The target is flagellar biosynthesis protein FlgA from a Planctomycetota bacterium.

Target sequence: MKIRSKRPGPLVIADAKLRLRRGEVVEVKALSPQGEGALSRGFIEQVADETPVGVPDAPKAAPQTPAEYDRLSVAEAIEQIGDESDPKKLEALLKTEKRKTVLDALKRRLQEVKPGGTQ

Starting minibinder: SNYYEVEEEYELEIDIDGEVTTETVTAVSDIDLVDKAIAINRLRLKRKNAKEATVTVKKDGKVVGTMFLYYEKGKVTGMFDKLPPPN

A model of the two together, with the target as the first chain:
């Protein structure tokens, strides 16, 4: 089944380990208990199976270029970095990012995704 | 170097049946924060026979969202409805 978030900000459904952005569509096997609660509160809606997965209404891929990252606030950039698993992309961002808090998040995330990242 | 997860400090204003308490917690992610809020409130919800708690989440004195904890059949689950990022 496919669900869409109706919330303006990130919506976390912890028992399903879901973090949904505004209007994001995801496919799930079934609603968890808190997913059912989100549905009854109107925070999410079930959508047709032909609905594309992902964030609606534009080519809203995750930021791909340093310029796209520069448009994000510090908080938004840190959140996007937390979802990034490609060490090459993270390293490219390190070359251009100027904001200290974002640089710290980039370095921390690189440690998580590289083979030596647990040291 | 040792570069690892950074715990962030949050203030939780927890409302159960109109009784508000405040707890300070640390968490490394939004999911971790919800899990810790569940752990803090499980017994209180059970003892009060309360079906839910509404939690105002603050960071550095600013509200960052509202968490909903739901108690049913001995289990507590959580949902965190965050404010949109500032532009």
């Amino acid at each position: 089944m496919k669900i869409r978030s109706k919330r303006p900000g990130p919506l976390v459904i912890a028992d399903a380990k879901l973090r949904l952005r505004r209007g994001e569509v995801v496919e799930v096997k079934a609603l968890s208990p808190q997913g059912e609660g989100a549905l009854s509160r109107g925070f999410i809606e079930q959508v047709a199976d032909e609905t594309p997965v992902g964030v609606p209404d534009a080519p809203k891929a995750a930021p791909q270029t340093p310029a796209e990252y520069d448009r994000l606030s510090v908080a938004e950039a840190i959140e996007q970095i937390g979802d990034e698993s490609d060490p090459k992309k993270l390293e490219a961002l390190l070359k251009t990012e100027k904001r200290k808090t974002v640089l710290d998040a980039l370095k921390r995330r690189l440690q998580e995704v590289k083979p030596g990242g647990t040291q | 170097s040792n570069y690892y997860e950074v715990e962030e400090e949050y203030e939780l204003e927890i409302d159960i049946d109109g009784e508000v308490t405040t707890e300070t917690v640390t968490a490394v992610s939004d999911i971790d924060l919800v899990d810790k809020a569940i752990a803090i409130n499980r017994l209180r919800l059970k003892r009060k026979n309360a079906k839910e708690a509404t939690v105002t989440v603050k960071k550095d004195g600013k509200v960052v969202g509202t968490m909903f904890l739901y108690y049913e059949k001995g289990k507590v689950t959580g949902m965190f409805d965050k404010l949109p990022p500032p532009n």

All structures and binding outcomes here are predicted, and none has been measured.

## Mutant 1: p.Asp81Asn

The binder's Asp81, on strand 5, forms a salt bridge with target Arg7 and lies against target Phe43. The asparagine mutant is predicted to perform far worse than the starting design, which remains the working design. No reliable binding pose emerges. Asparagine is nearly the same shape but neutral, so a well-placed negative charge probably matters here.

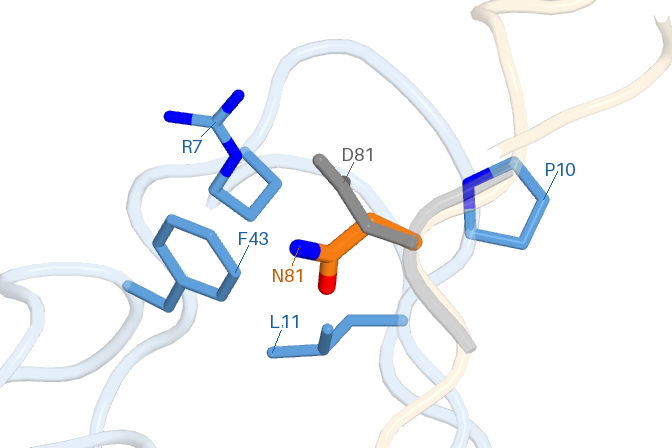
Close-up of p.Asp81Asn, with the old side chain gray, the new one orange, and target Arg7, Pro10, Leu11 and Phe43 blue. Throughout, dashed lines are the polar contacts of just the one model drawn; the description keeps to bonds found in a majority of the models.

## Mutant 2: p.Glu5Asp

This mutation shortens Glu5, a binder loop residue with no stable target contact. It has no net effect on predicted binding and is not kept. Asp5 makes no lasting contact either, and preserving the charge away from the interface presumably disturbs little.

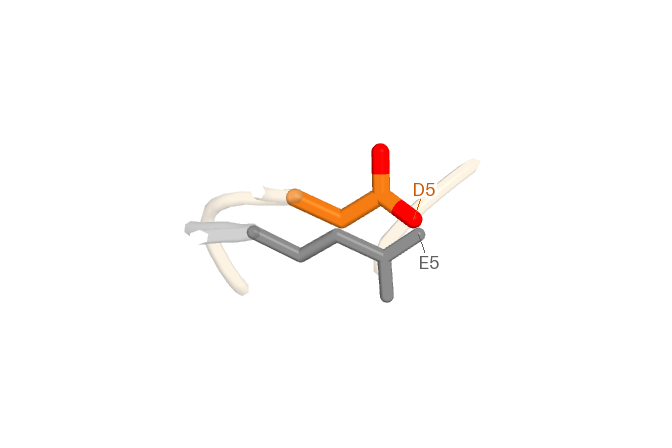
The p.Glu5Asp site, with no target residue near enough to draw.

## Mutant 3: p.Leu83Ala

Binder Leu83, in the loop after strand 5, only grazes target Gly9 and Pro10. Trimming it to alanine gives a large predicted impairment, with no dependable pose. Such light contact doesn't explain the loss, though leucine may help shape the binder's own loop.

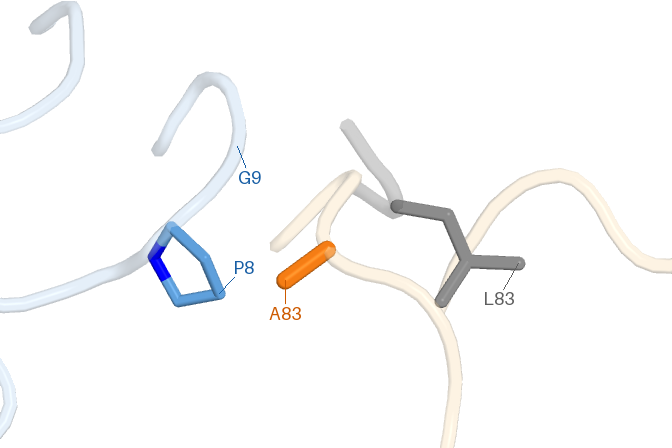
The p.Leu83Ala mutation beside target Pro8 and Gly9.

## Mutant 4: p.Met79Asn

Met79, on binder strand 5, nestles among target Leu11, Gln34, Ala38 and Phe43. Compared with the working design, the computed outcome for asparagine is a large loss. The binder cannot be placed with confidence, plausibly because a short polar amide cannot fill a largely hydrophobic pocket as long, flexible methionine does.

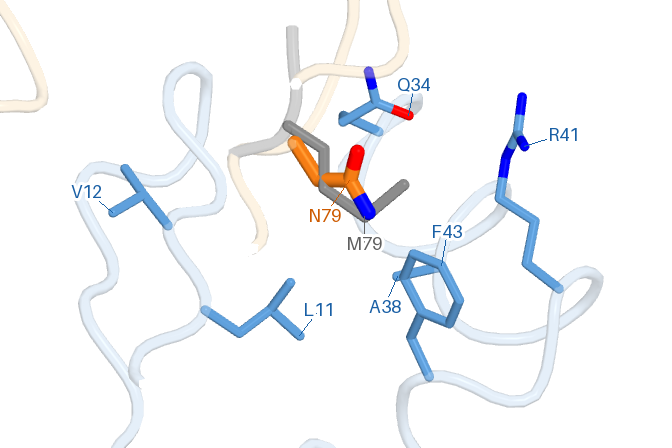
The p.Met79Asn mutation among target Leu11, Gln34, Ala38 and Phe43.

## Mutant 5: p.Pro84Met

The binder's loop residue Pro84 rests against target Pro8 and Gly9. With methionine there, the design is expected to bind far worse, and no convincing complex forms in the model. Proline's ring restricts the backbone and offers a compact surface, either of which could suit this target loop.

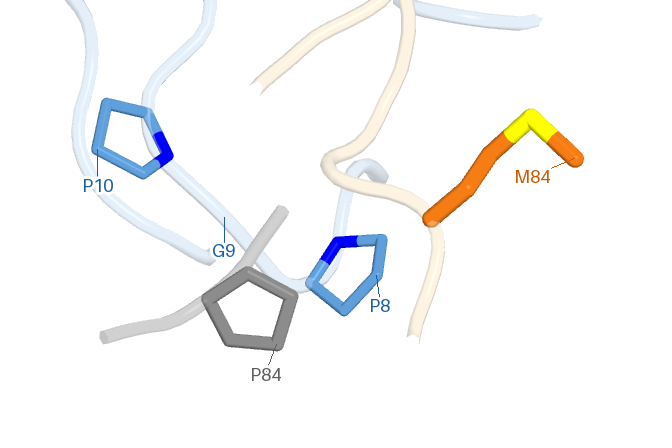
The p.Pro84Met mutation next to target Pro8, Gly9 and Pro10.

## Mutant 6: p.Phe68Met and p.Phe80Glu

Binder Phe68, on strand 4, contacts target Arg41 and Phe43 and makes a backbone hydrogen bond to Gln34. Binder Phe80 lies against target Val12 and pairs with its backbone. Replacing both severely impairs predicted binding and leaves the pose unresolved. Losing aromatic surface or putting a charge beside valine could be responsible, but the effects can't be separated.

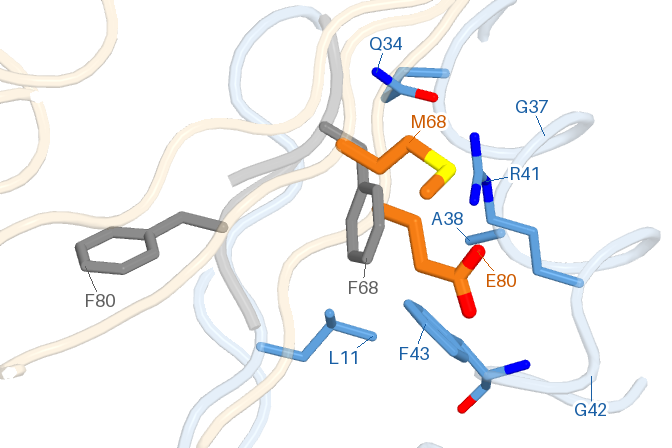
The p.Phe68Met and p.Phe80Glu mutations with target residues including Leu11, Gln34, Arg41 and Phe43.

## Mutant 7: p.Leu83Tyr

Binder Leu83, with its faint contact to target Gly9 and Pro10, now becomes a larger aromatic residue. The prediction is a major impairment, without a trustworthy pose. Since smaller and larger replacements both fare badly, leucine's particular shape may matter, although the target contacts don't show why.

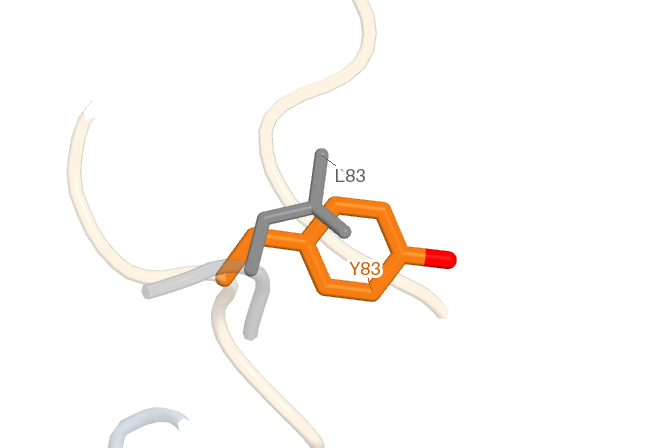
The p.Leu83Tyr site, with no target residue within drawing distance.

## Mutant 8: p.Asp17Asn and p.Lys82Leu

Asp17 is in a binder loop with no stable target contact. Binder Lys82, on strand 5, touches target Pro10 and pairs with its backbone, while sitting near the positive target Arg19. The predicted outcome is a gain, and both mutations enter the working design.

The pose shifts, with Leu82 keeping the Pro10 interactions and Asn17 still unengaged. Relief of repulsion between like charges is the likeliest explanation, though neither mutation is tested alone.

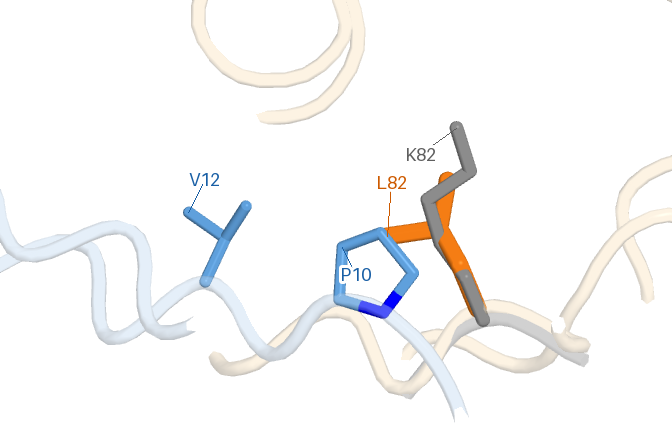
The p.Lys82Leu mutation beside target Pro10 and Val12.

## Mutant 9: p.Lys73Asn and p.Gly78Val

The binder's loop residue Lys73 has no lasting target contact, while Gly78 on strand 5 pairs with the backbone of target Ala14. This mutant is predicted to outperform the working design, so both mutations carry forward.

Val78 keeps the Ala14 bond, and Asn73 stays off the interface. In the shifted pose, binder Phe68 and Thr77 gain backbone hydrogen bonds to target Gln34, and Thr77 also bonds to it through its side chain. Binder Tyr70 loses a hydrogen bond to target Arg41. Valine favors strand geometry much more than glycine and may steady strand 5, but Asn73 could contribute too.

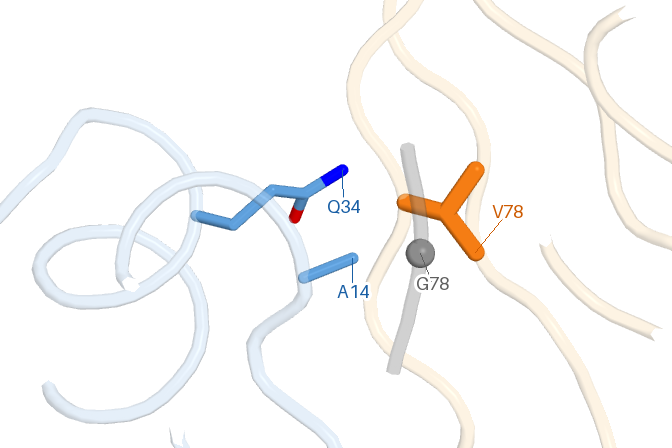
The p.Gly78Val mutation near target Ala14 and Gln34.

## Mutant 10: p.Leu82Tyr

Tyrosine replaces binder Leu82, which touches target Pro10 and bonds to its backbone. What follows is a steep drop in predicted binding. Tyr82 keeps those interactions and even reaches target Val12, but the pose shifts. Accommodating the bulky ring may cost more than the added contact returns.

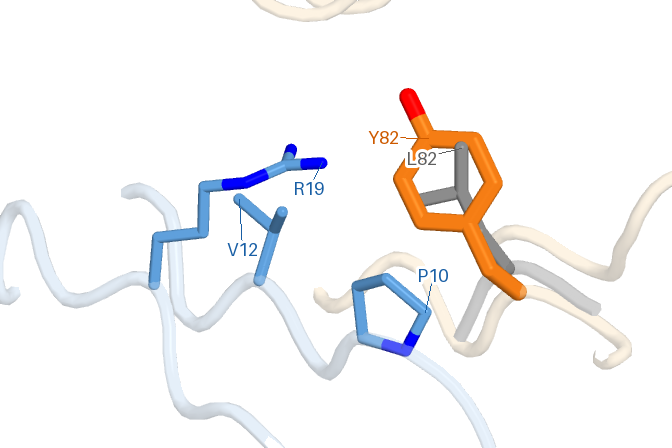
The p.Leu82Tyr mutation with target Pro10, Val12 and Arg19.

## Mutant 11: p.Ser1Arg

Ser1, at the binder's N-terminus, makes no stable contact with the target. Arginine here is a predicted impairment, though milder than the earlier losses. Arg1 doesn't engage the target either, so the contacts offer no explanation.

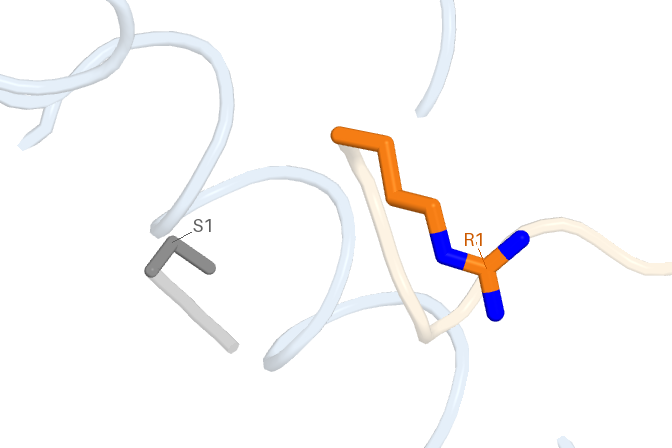
The p.Ser1Arg site, with no target residue close enough to show.

## Mutant 12: p.Met79Val

Valine takes the place of binder Met79 among target Leu11, Gln34, Ala38 and Phe43. Relative to the working design, the modelled result is a large loss, with no reliable pose. Together with the asparagine result, this suggests that hydrophobicity alone is insufficient and the pocket needs methionine's reach.

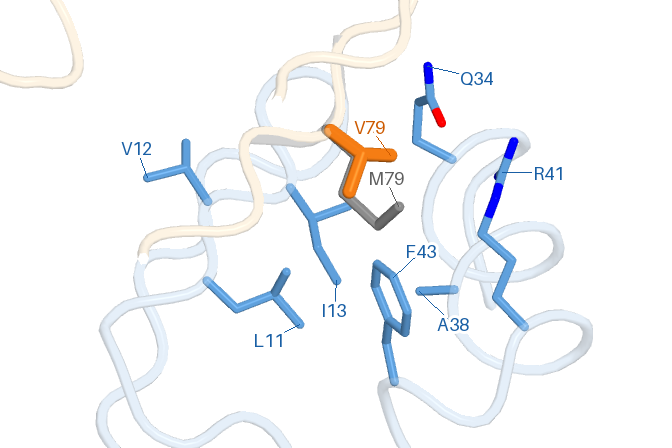
The p.Met79Val mutation among target Leu11, Gln34, Ala38 and Phe43.

## Mutant 13: p.Asp81Tyr and p.Leu82Ile

Binder Asp81 pairs its charge with target Arg7 and touches Phe43, while binder Leu82 sits on target Pro10. The double mutant is predicted to perform far worse, and its placement is uncertain. Removing the carboxylate may be enough to account for this, as in mutant 1, so we learn little about isoleucine.

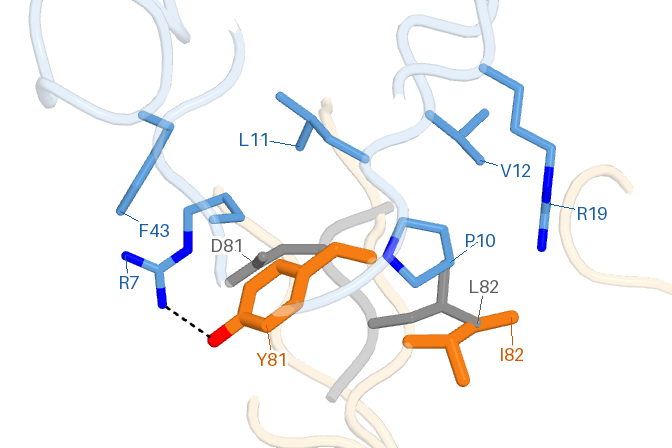
The p.Asp81Tyr and p.Leu82Ile mutations with target residues including Arg7, Pro10, Arg19 and Phe43.

## Mutant 14: p.Leu82Glu

Binder Leu82, lying against target Pro10 and bonded to its backbone, becomes an acid. Predicted binding is enhanced, and Glu82 joins the working design.

The pose shifts, but the Pro10 interactions remain. Lysine here sat near target Arg19, so a negative charge probably suits the local electrostatics, without the bulk of tyrosine. Glu82 forms no salt bridge in the model, so any attraction would act at longer range.

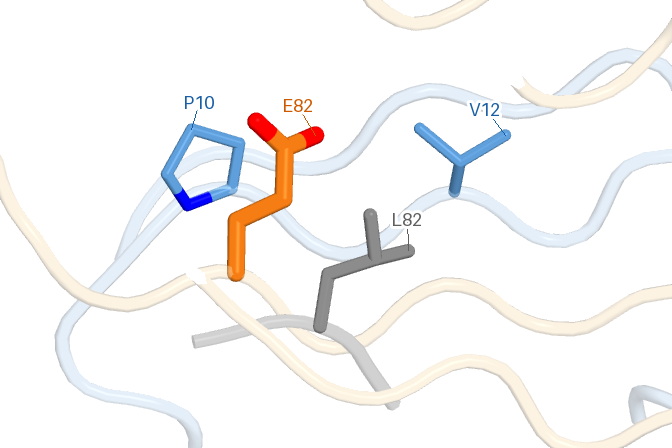
The p.Leu82Glu mutation beside target Pro10 and Val12.

## Mutant 15: p.Phe68Ser and p.Glu82Lys

Binder Phe68 lies against target Arg41 and Phe43, and binder Glu82 against target Pro10. For serine and lysine in their places, the prediction is severe impairment, with no credible pose. Serine removes the aromatic surface and lysine likely restores repulsion from target Arg19, so both may contribute.

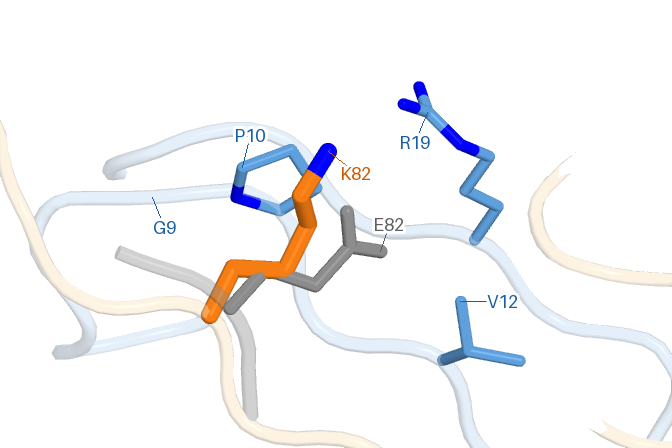
The p.Glu82Lys mutation with target Gly9, Pro10, Val12 and Arg19.

## Mutant 16: p.Phe80Trp and p.Asp81Leu

Binder Phe80 pairs with and covers target Val12, and its neighbor Asp81 supplies the salt bridge to target Arg7. The computed outcome of changing both is a heavy loss. No well-defined complex emerges. Leucine cannot form the salt bridge, which is a likely cause and leaves tryptophan's own effect unknown.

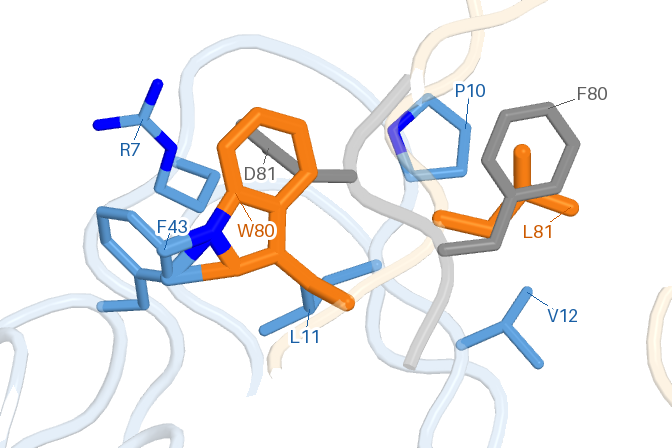
The p.Phe80Trp and p.Asp81Leu mutations with target residues including Arg7, Val12 and Phe43.

## Mutant 17: p.Tyr3Ser and p.Asp81Glu

The binder's loop residue Tyr3 has no stable target contact, while Asp81 meets target Arg7 and Phe43. This mutant is expected to bind far worse than the working design.

Glu81 keeps the salt bridge and hydrogen-bonds to the backbone of target Gly9, but leaves Phe43. As the pose shifts, binder Phe68 loses its bond to target Gln34. On binder helix 1, Asp30 moves its packing from target Arg19 to Val12, Ile31 moves from target Val12 to Lys17, and Val34 meets target Ala14. The longer acid may push the interface out of alignment, though an effect of Ser3 can't be excluded.

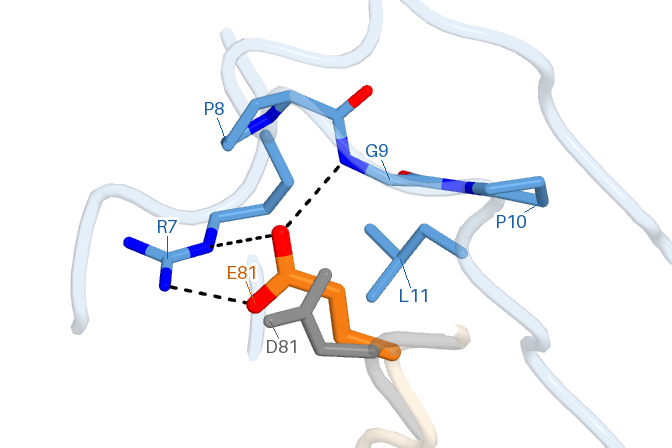
The p.Asp81Glu mutation alongside target Arg7 through Leu11.

## Mutant 18: p.Tyr3Trp and p.Asp30Thr

Binder Tyr3 is off the interface, whereas Asp30 on helix 1 leans against target Arg19 in a salt bridge. Changing the pair sharply weakens predicted binding. In the shifted pose, Trp3 just brushes target Lys107, Thr30 has no stable contact, and binder Ile31 leaves target Val12. The lost salt bridge is a plausible cause, but both mutants that alter Tyr3 fare badly, so it may matter too.

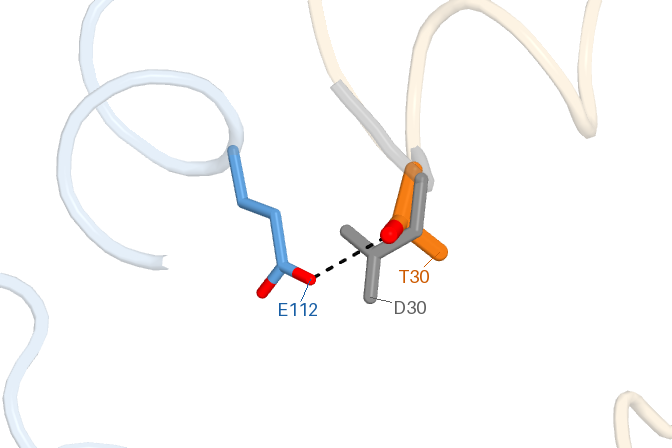
The p.Asp30Thr mutation with target Glu112.

## Mutant 19: p.Phe68Met and p.Leu83Met

Methionine replaces both binder Phe68, which contacts target Arg41 and Phe43, and binder Leu83, which skims target Gly9 and Pro10. The prediction is a large impairment, and the pose is unresolved. Flexible methionine may reproduce neither the flat ring nor leucine's branched shape, but neither mutation is isolated.

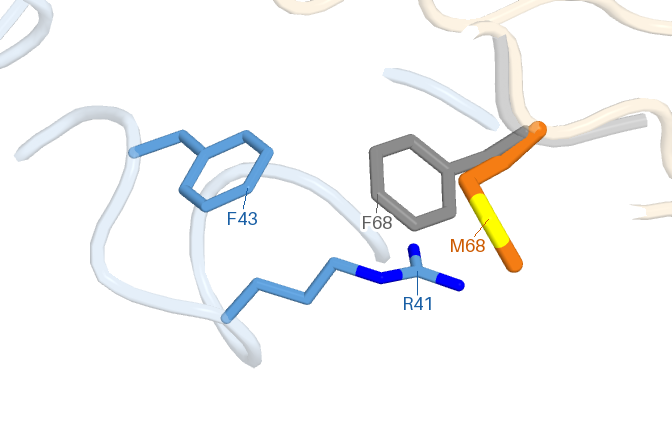
The p.Phe68Met mutation beside target Arg41 and Phe43.

## What this target wants

The best design overall is mutant 14, which carries p.Asp17Asn, p.Lys73Asn, p.Gly78Val and p.Lys82Glu relative to the start. It is predicted to bind far better than the starting design, with a confidently modelled interface.

Final sequence: SNYYEVEEEYELEIDINGEVTTETVTAVSDIDLVDKAIAINRLRLKRKNAKEATVTVKKDGKVVGTMFLYYENGKVTVMFDELPPPN

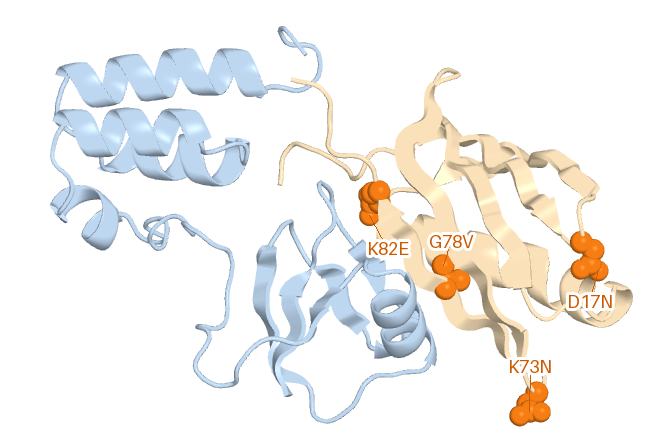
The final complex, with the target pale blue, the binder pale orange, and side chains that differ from the start as orange spheres.

The predictions favor a binder strand whose residues 78, 80 and 82 pair with the backbone of target Ala14, Val12 and Pro10. Along it, they favor long, hydrophobic Met79 in the pocket by target Leu11 and Phe43, short, acidic Asp81 at target Arg7, and glutamate at 82. Strand-forming Val78 and aromatic Phe80 also appear suitable, although that evidence comes from paired mutations.

Around this strand, the favored design has Pro84 against target Pro8 and Gly9, Phe68 against target Arg41 and Phe43, Thr77 bonded to target Gln34, Asp30 paired with target Arg19, and Ile31 on target Val12. Of these, only Pro84 is tested alone.

The predictions argue against shortening Met79, neutralizing or probably lengthening Asp81, and placing a bulky ring or, most likely, a positive charge at 82. They also favor leaving Pro84 and Leu83 intact, even though the leucine hardly meets the target.